Editing a minibinder against an HTH HARE-type domain

The target is an HTH HARE-type domain-containing protein from a marine sediment metagenome.

Target sequence: MPEEIKEQIYEFLKKNKNKDFSIIKLRNELEELGMKSCYQTILKWAAILSAEPNNNIETKDYGSIKIISYVGGD

Starting binder sequence: GPKFFPPELIRSYEEAIAEYAERDPEFAEELRRELERLRRHPPRGARVRVEEFDGRLYLHVFVYDAEGREFLVAEREVESEEEARRIYEELIAQ

Folding the sequences together gives this model.
């Protein structure tokens, strides 16, 4: 369910506002919640979410580690 | 170093740890513990994938710890499977 995976990633990041995740850590956390997906699928939706306006998704790339977060004021 | 523990992975961890030490010290500490776990229990296997996303090809090299957790040790955008093979061979030759 591609649309469902995108929404689950977004809601997970938003629920964990201002917490940083590597893509691998994000995938592992989602697997613990019952959502199984491969690395490339998680990376794809992270990139799409980051590129969409007003999503508050920030990404940083250190090569083997890519980090994503939902960034918002508190 | 270990056959499946390339210098790029170590460098990526060290760069992220350094940048996040002030911004998110708990996350930086998590990264330090992950790196230390990998050093103490070096991965024993690797899986190589060439994956297509949005018309682009990517080489991914994953390793697994004793608990079966997957770690990305290399990612490269490539133009072909031949280029992916060449890059992988360079990585494991280190």
């Amino acid at each position: 369910m591609p649309e469902e995976i995108k929404e689950q990633i977004y809601e997970f990041l938003k629920k964990n506002k201002n917490k940083d995740f590597s893509i691998i850590k994000l995938r592992n956390e989602l697997e613990e919640l019952g959502m199984k997906s491969c690395y490339q699928t998680i990376l794809k939706w992270a990139a799409i979410l980051s590129a969409e306006p007003n999503n508050n998704i920030e990404t940083k790339d250190y090569g083997s580690i890519k980090i994503i977060s939902y960034v918002g004021g508190d | 170093g270990p056959k499946f523990f390339p210098p790029e992975l170590i460098r990526s961890y060290e760069e992220a740890i350094a940048e996040y030490a002030e911004r998110d010290p708990e996350f930086a500490e998590e990264l330090r513990r992950e790196l230390e776990r990998l050093r103490r229990h070096p991965p024993r296997g690797a899986r190589v994938r060439v994956e297509e996303f949005d018309g682009r090809l990517y080489l991914h090299v994953f390793v697994y710890d004793a608990e079966g957790r997957e770690f990305l040790v290399a990612e490269r955008e490539v133009e072909s499977e031949e280029e992916a093979r060449r890059i992988y061979e360079e990585l494991i030759a280190q």

All structures and binding changes here come from computational prediction, not from measurement.

1. Here Y20N+F27M sharply lowers predicted binding relative to the starting design, which remains the template, the best design so far. In the template, binder Y20 in helix 1 lies against target D20, Y62 and I67, and binder F27 in helix 2 against target D20, F21 and I67. The variant cannot be placed reliably on the target. Removing both rings probably strips the cover from a shared, partly hydrophobic patch.

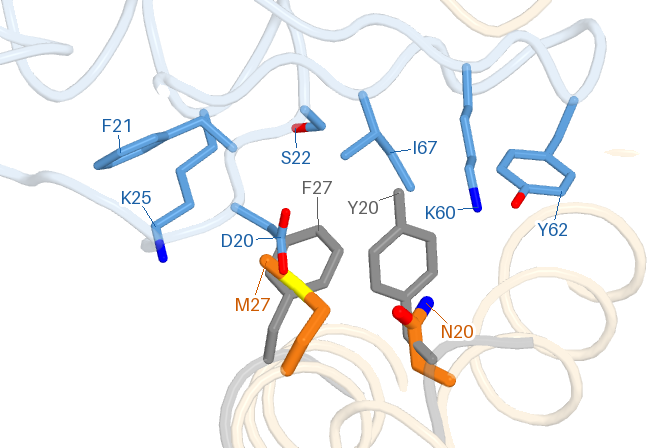
Y20N+F27M overlaid on the template's pose near target D20, F21, Y62 and I67, with old side chains gray, new ones orange and target residues blue. Dashes in these pictures mark polar contacts in a single prediction; a bond that most other predictions lack is treated as absent in the text.

2. Following E8K+L72F, the target is predicted to be bound better than by the template. Binder position 8, in helix 1, only grazes the target before and after. In strand 3, F72 keeps the leucine's contacts with target Y39 and S64 but not I24, and binder E19 loses its hydrogen bond to target Y62. An aromatic ring may suit the surface beside Y39, though the contacts do not explain the gain. This variant becomes the template.

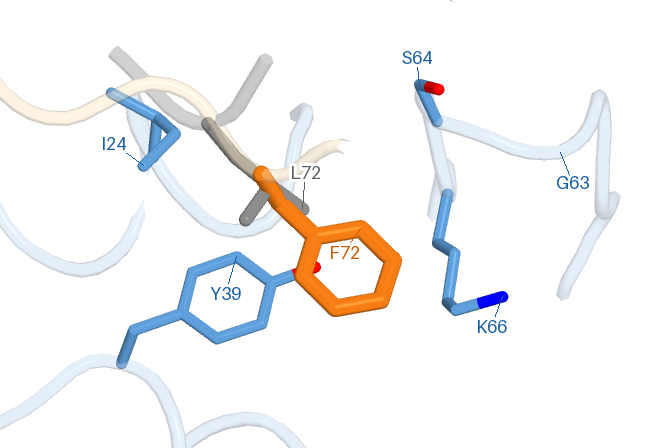
L72F with target I24, Y39 and S64.

3. The predicted outcome of Y20H+E30Q is a large loss of binding. Binder H20 keeps the tyrosine's neighbors and adds hydrogen bonds to target D20 and Y62. In helix 2, Q30 trades the glutamate's salt bridge with target K25 for a hydrogen bond. The new bonds apparently cannot make up for the smaller ring, the missing charge, or both. The template stands.

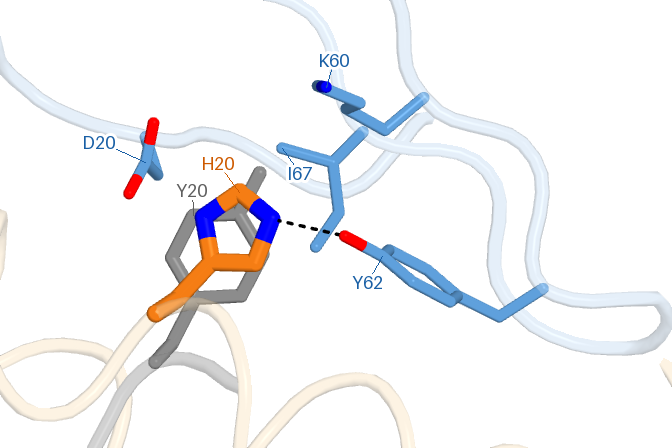
Y20H with target D20, Y62 and I67.

4. Predicted affinity for S12A+Y20L+F72L shows a decline from the template. In helix 1, binder A12 lacks the hydroxyl that bonded to the backbone of target Y62 and S64. Binder L20 touches target D20 but no longer Y62 or I67. Binder L72 stays against target Y39 and takes over the backbone hydrogen bond to S64 from binder V73. Any of the edits could contribute, and none is kept.

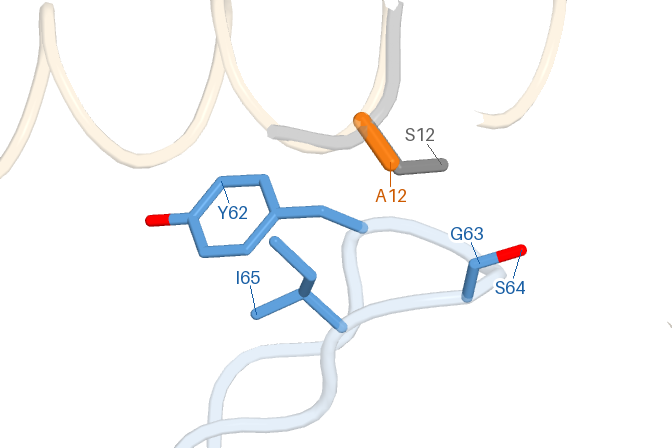
S12A with target Y62, S64 and I65.

5. Judged against the template, the E19I+V73T variant's predicted hold on the target is much looser. Binder I19 in helix 1 still rests against target Y62. In strand 3, T73 meets target Y39, and the valine's backbone hydrogen bond to target S64 is gone. The binder settles differently, and its R23 loses a salt bridge to target D20. Since threonine offers the same backbone groups as valine, the missing S64 bond probably reflects this repositioning. The template is unchanged.

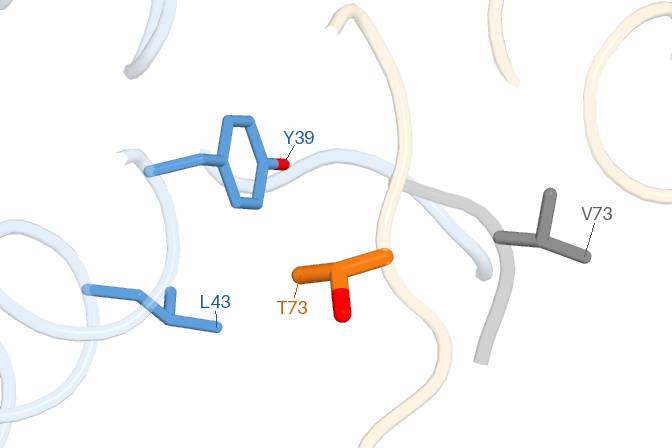
V73T near target Y39 and L43, with the template overlaid on the new pose.

6. According to the structural model, L9P+S12N+F72K greatly decreases binding. No dependable complex emerges, so the new contacts are unknown. Binder L9 only brushes target S64, but proline could disrupt helix 1. Asparagine may not fit where binder S12 bonds to the target backbone, and lysine puts a charge where binder F72 meets target Y39. The edits are dropped.

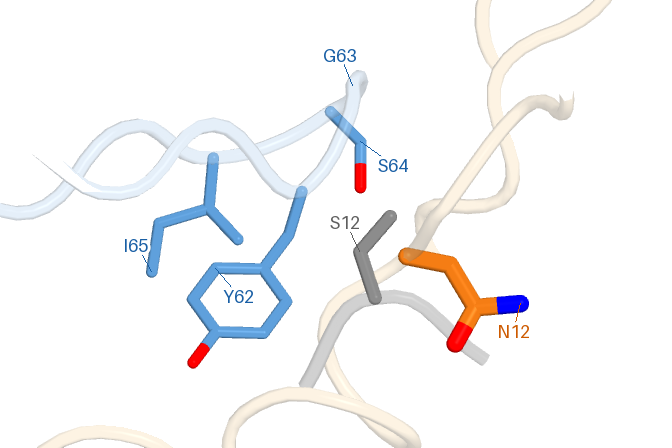
S12N with target Y62, G63, S64 and I65.

7. Here R37Y+H60D raises predicted binding. Binder position 37, in helix 2, has no consistent target contact as either residue. In strand 2, H60 only lies against target Q40, whereas D60 also hydrogen-bonds to it, as does binder E75 now. A carboxylate is a good acceptor for a glutamine amide, making H60D the likelier contributor, although it is not tested alone. Both edits enter the template.

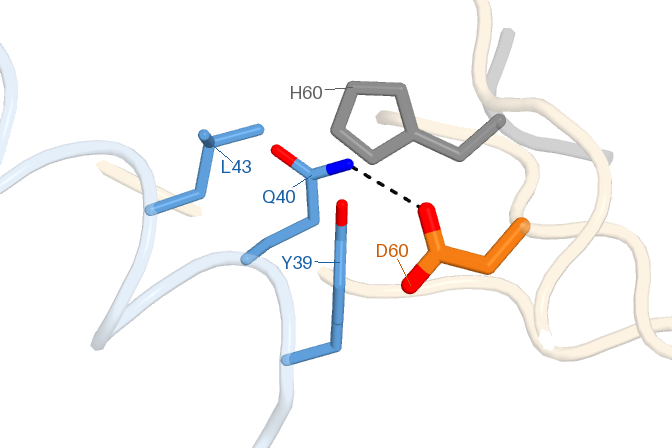
H60D with target Y39, Q40 and L43.

8. Following F5L+E15I+E75D, the model has the target bound better than by the template. Binder position 5, in a loop, has no lasting target contact either way. In helix 1, I15 lies against target Y62 as the glutamate did, and in strand 3, D75 preserves the hydrogen bond to target Q40. Isoleucine may be a better nonpolar partner for the tyrosine ring, but the unchanged contacts leave the gain unexplained. All three edits are carried forward.

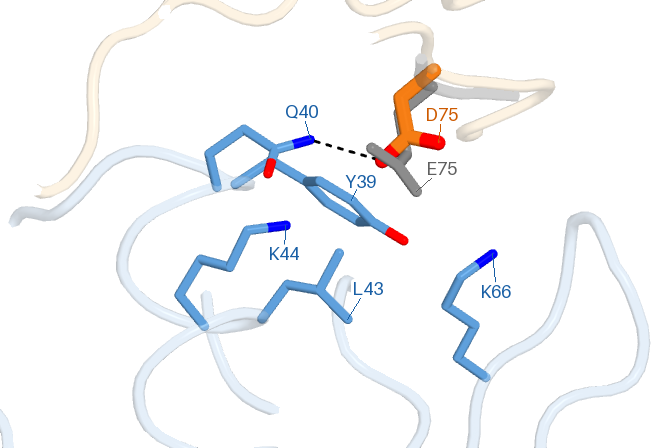
E75D with target Q40, K44 and K66.

9. The computed outcome of E70R+F72L is a large loss of binding. In strand 3, binder E70 forms a salt bridge with target R27, whereas R70 merely grazes target Y39. Binder F72, which in this template reaches target I24, Y39 and S64, gives way to a leucine touching Y39 and L43. The binder moves, and its S12 and A16 leave target I65. Reversing the charge opposite R27 is a plausible cause, alongside the lost ring. The template stays.

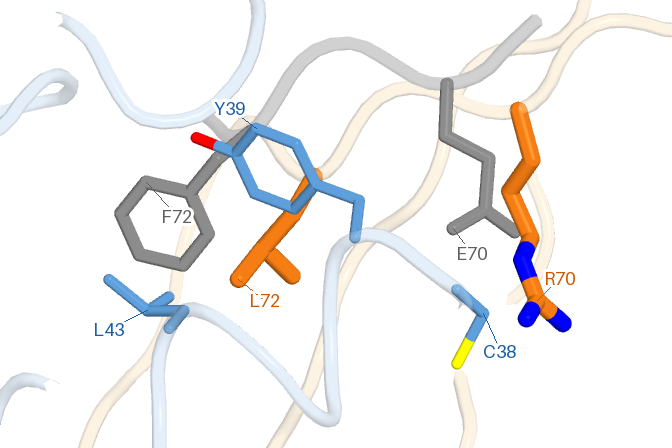
E70R+F72L near target C38, Y39 and L43, with the template overlaid on the new pose.

10. Predicted affinity for E19D+F72M shows a steep decline from the template. Binder D19 remains against target Y62 and gains a hydrogen bond to it. Binder M72, like the leucine in variant 9, touches target Y39 and L43 while giving up I24 and S64. Binder S12 and A16 again leave target I65, and binder R23 loses its hydrogen bond to target S69. The resemblance suggests that a flexible aliphatic chain is a poor substitute for the phenyl ring. Neither edit is kept.

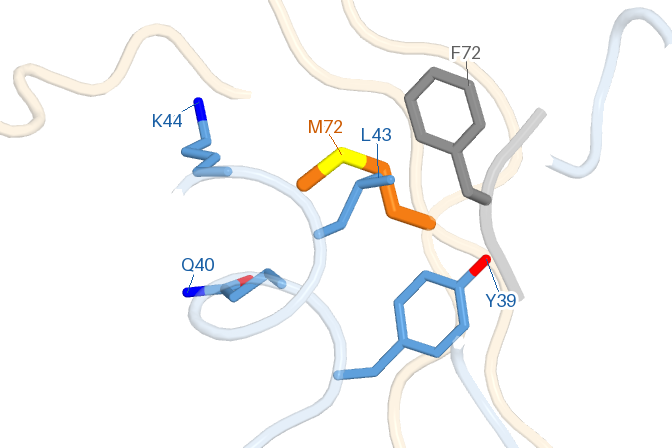
F72M near target Y39, Q40 and L43, with the template overlaid on the new pose.

11. Judged against the template, the E19N+Y58E variant's modelled hold is neither firmer nor looser. Binder N19 still touches target Y62. In strand 2, Y58 lies against target Q40 and K44, while E58 keeps the Q40 contact and forms a salt bridge with K44. Charge pairing may compensate for the lost ring, and position 19 seems not to require a charge. With no clear gain, the template is retained.

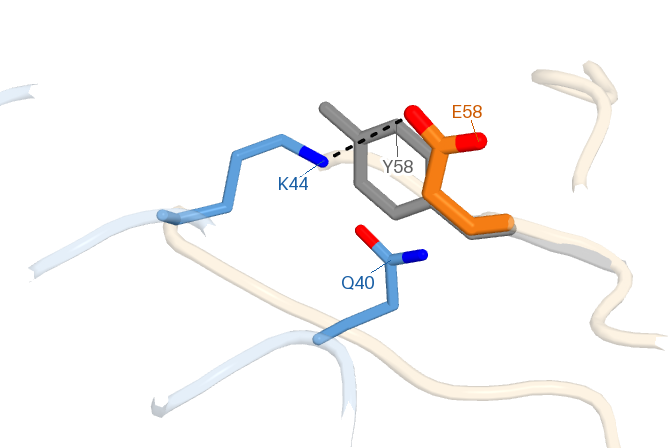
Y58E with target Q40 and K44.

12. According to the structural model, F53Y+Y58S strongly decreases binding. In strand 1, binder F53 nestles against T41, K44, W45 and I48 on a target helix, but Y53 retains only K44. Binder S58 has no consistent target contact. The added hydroxyl may be unwelcome on this largely nonpolar patch, and serine is probably too short to reach Q40 and K44 as tyrosine and glutamate do. The edits are dropped.

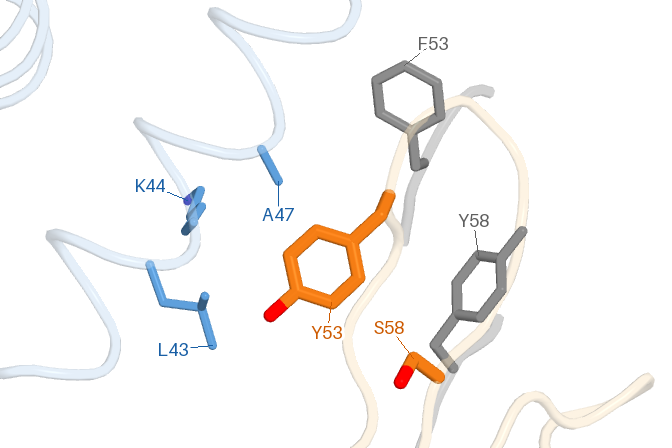
F53Y+Y58S near target L43, K44 and A47, with the template overlaid on the new pose.

13. Here E30V+F62L lowers predicted binding by a wide margin. Binder V30 still touches target K25 but cannot form the salt bridge. In strand 2, binder F62 rests against target Y39, whereas L62 only skims target Q40. The binder repositions, losing its S12 and A16 contacts with target I65 and its R23 salt bridge to target D20. Both the charge pair and the ring-to-ring contact may help hold it in place. The template stands.

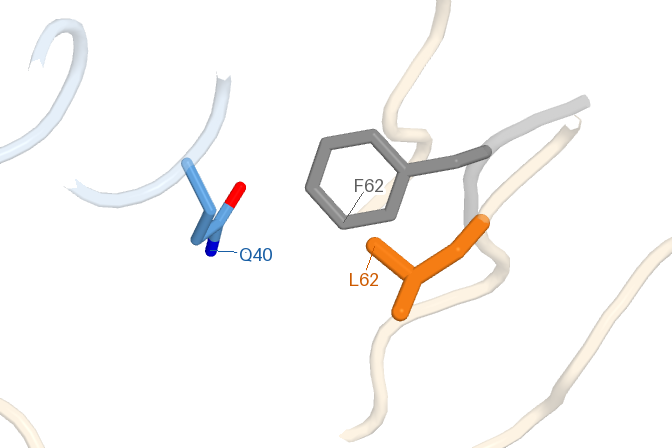
F62L near target Q40, with the template overlaid on the new pose.

14. Following E30Q+E70Q+F72Y, the target is expected to be bound far worse than by the template. Neutralizing the binder glutamates removes their salt bridges to target K25 and R27. Binder Q30 hardly reaches K25, while Q70 makes hydrogen bonds involving backbone atoms with target R27 and Q40. Binder Y72 hydrogen-bonds to target S64 but leaves I24 and Y39, and the binder sits differently. As in variant 3, new hydrogen bonds seem a poor exchange for charge pairs and ring contacts. Nothing is carried forward.

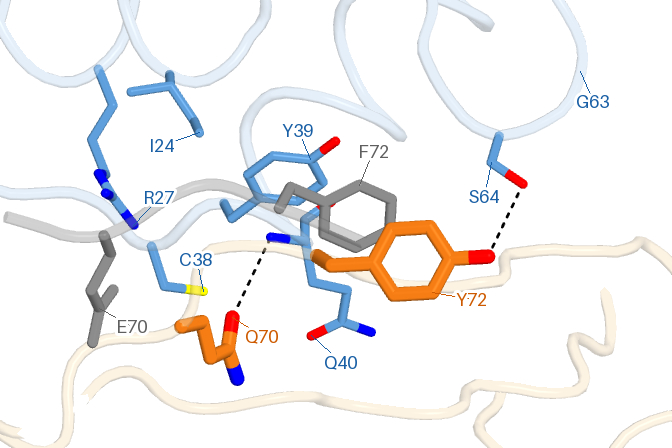
E70Q+F72Y with target I24, R27, Y39, Q40 and S64.

15. The predicted outcome of L9D+E52K is a large loss of binding. Binder L9 only brushes target S64, and binder E52 in strand 1 only brushes target T41, yet the variant yields no trustworthy complex. Such light contacts do not explain the loss. Aspartate may destabilize helix 1, as proline could in variant 6, pointing to a structural role for L9. The template stays.

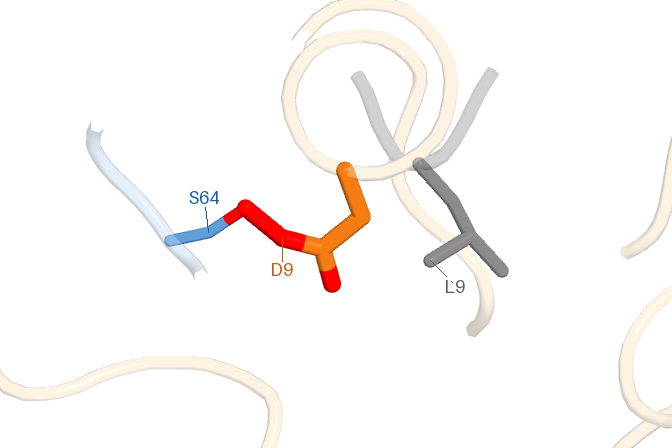
L9D with target S64.

16. Predicted affinity for K8I+F27R shows a decline from the template. Binder K8 now rests against target G63, whereas I8 only grazes target S64. Binder R27 gives up the phenylalanine's contacts with target F21 and I67 and scarcely reaches target D20, forming no salt bridge. Binder Y20 also loses target Y62 and I67. Together with variant 1, this suggests that the patch prefers a ring at position 27. Neither edit is kept.

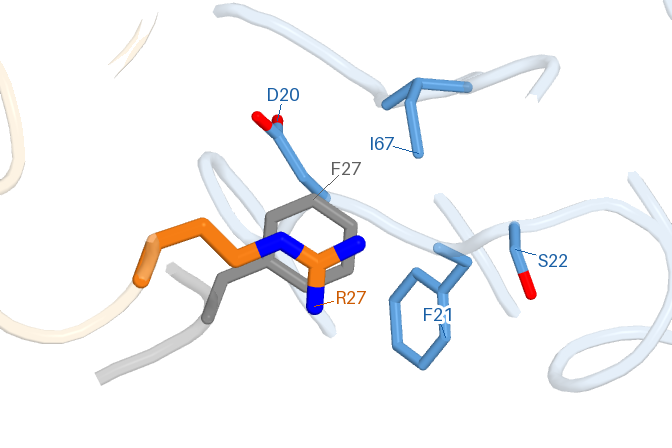
F27R with target D20, F21 and I67.

The best design is variant 8, which carries F5L+E8K+E15I+R37Y+H60D+L72F+E75D. It is predicted to bind far better than the starting design, with a confidently modelled interface.

Final binder sequence: GPKFLPPKLIRSYEIAIAEYAERDPEFAEELRRELEYLRRHPPRGARVRVEEFDGRLYLDVFVYDAEGREFFVADREVESEEEARRIYEELIAQ

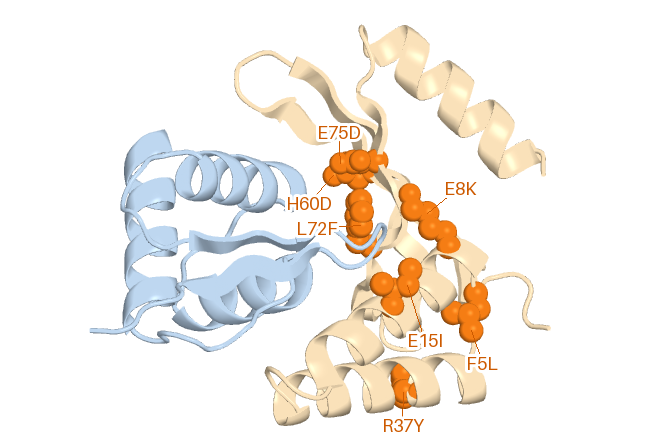
The final complex, with the target pale blue, the binder pale orange and side chains that differ from the start as orange spheres.

Because every variant combines edits, the preferences at single positions are inferences. The predictions favor aromatic binder residues on the target's nonpolar patches: Y20 and F27 over target F21, Y62 and I67, F62 and F72 around target Y39, and F53 against target W45 and I48. Along helix 1, they favor a small hydroxyl at position 12 to bond with the backbone of target Y62 and S64, with nonpolar I15 and A16 beside target Y62 and I65.

Around these patches, the favored design pairs binder E30 with target K25, binder E70 with target R27, and binder R23 with target D20 and E58. Binder D60 and D75 hydrogen-bond to target Q40, and the backbone of binder V73 to target S64. Binder position 58 appears to need enough reach for target Q40 and K44, which either tyrosine or glutamate provides.

The predictions argue against swapping the central rings for aliphatic or polar side chains, adding a hydroxyl at position 53 or 72, removing the negative charge at 30 or 70, and placing proline or aspartate at 9. An extra hydrogen bond is no assurance of better predicted binding when it comes at the cost of ring contacts or a salt bridge.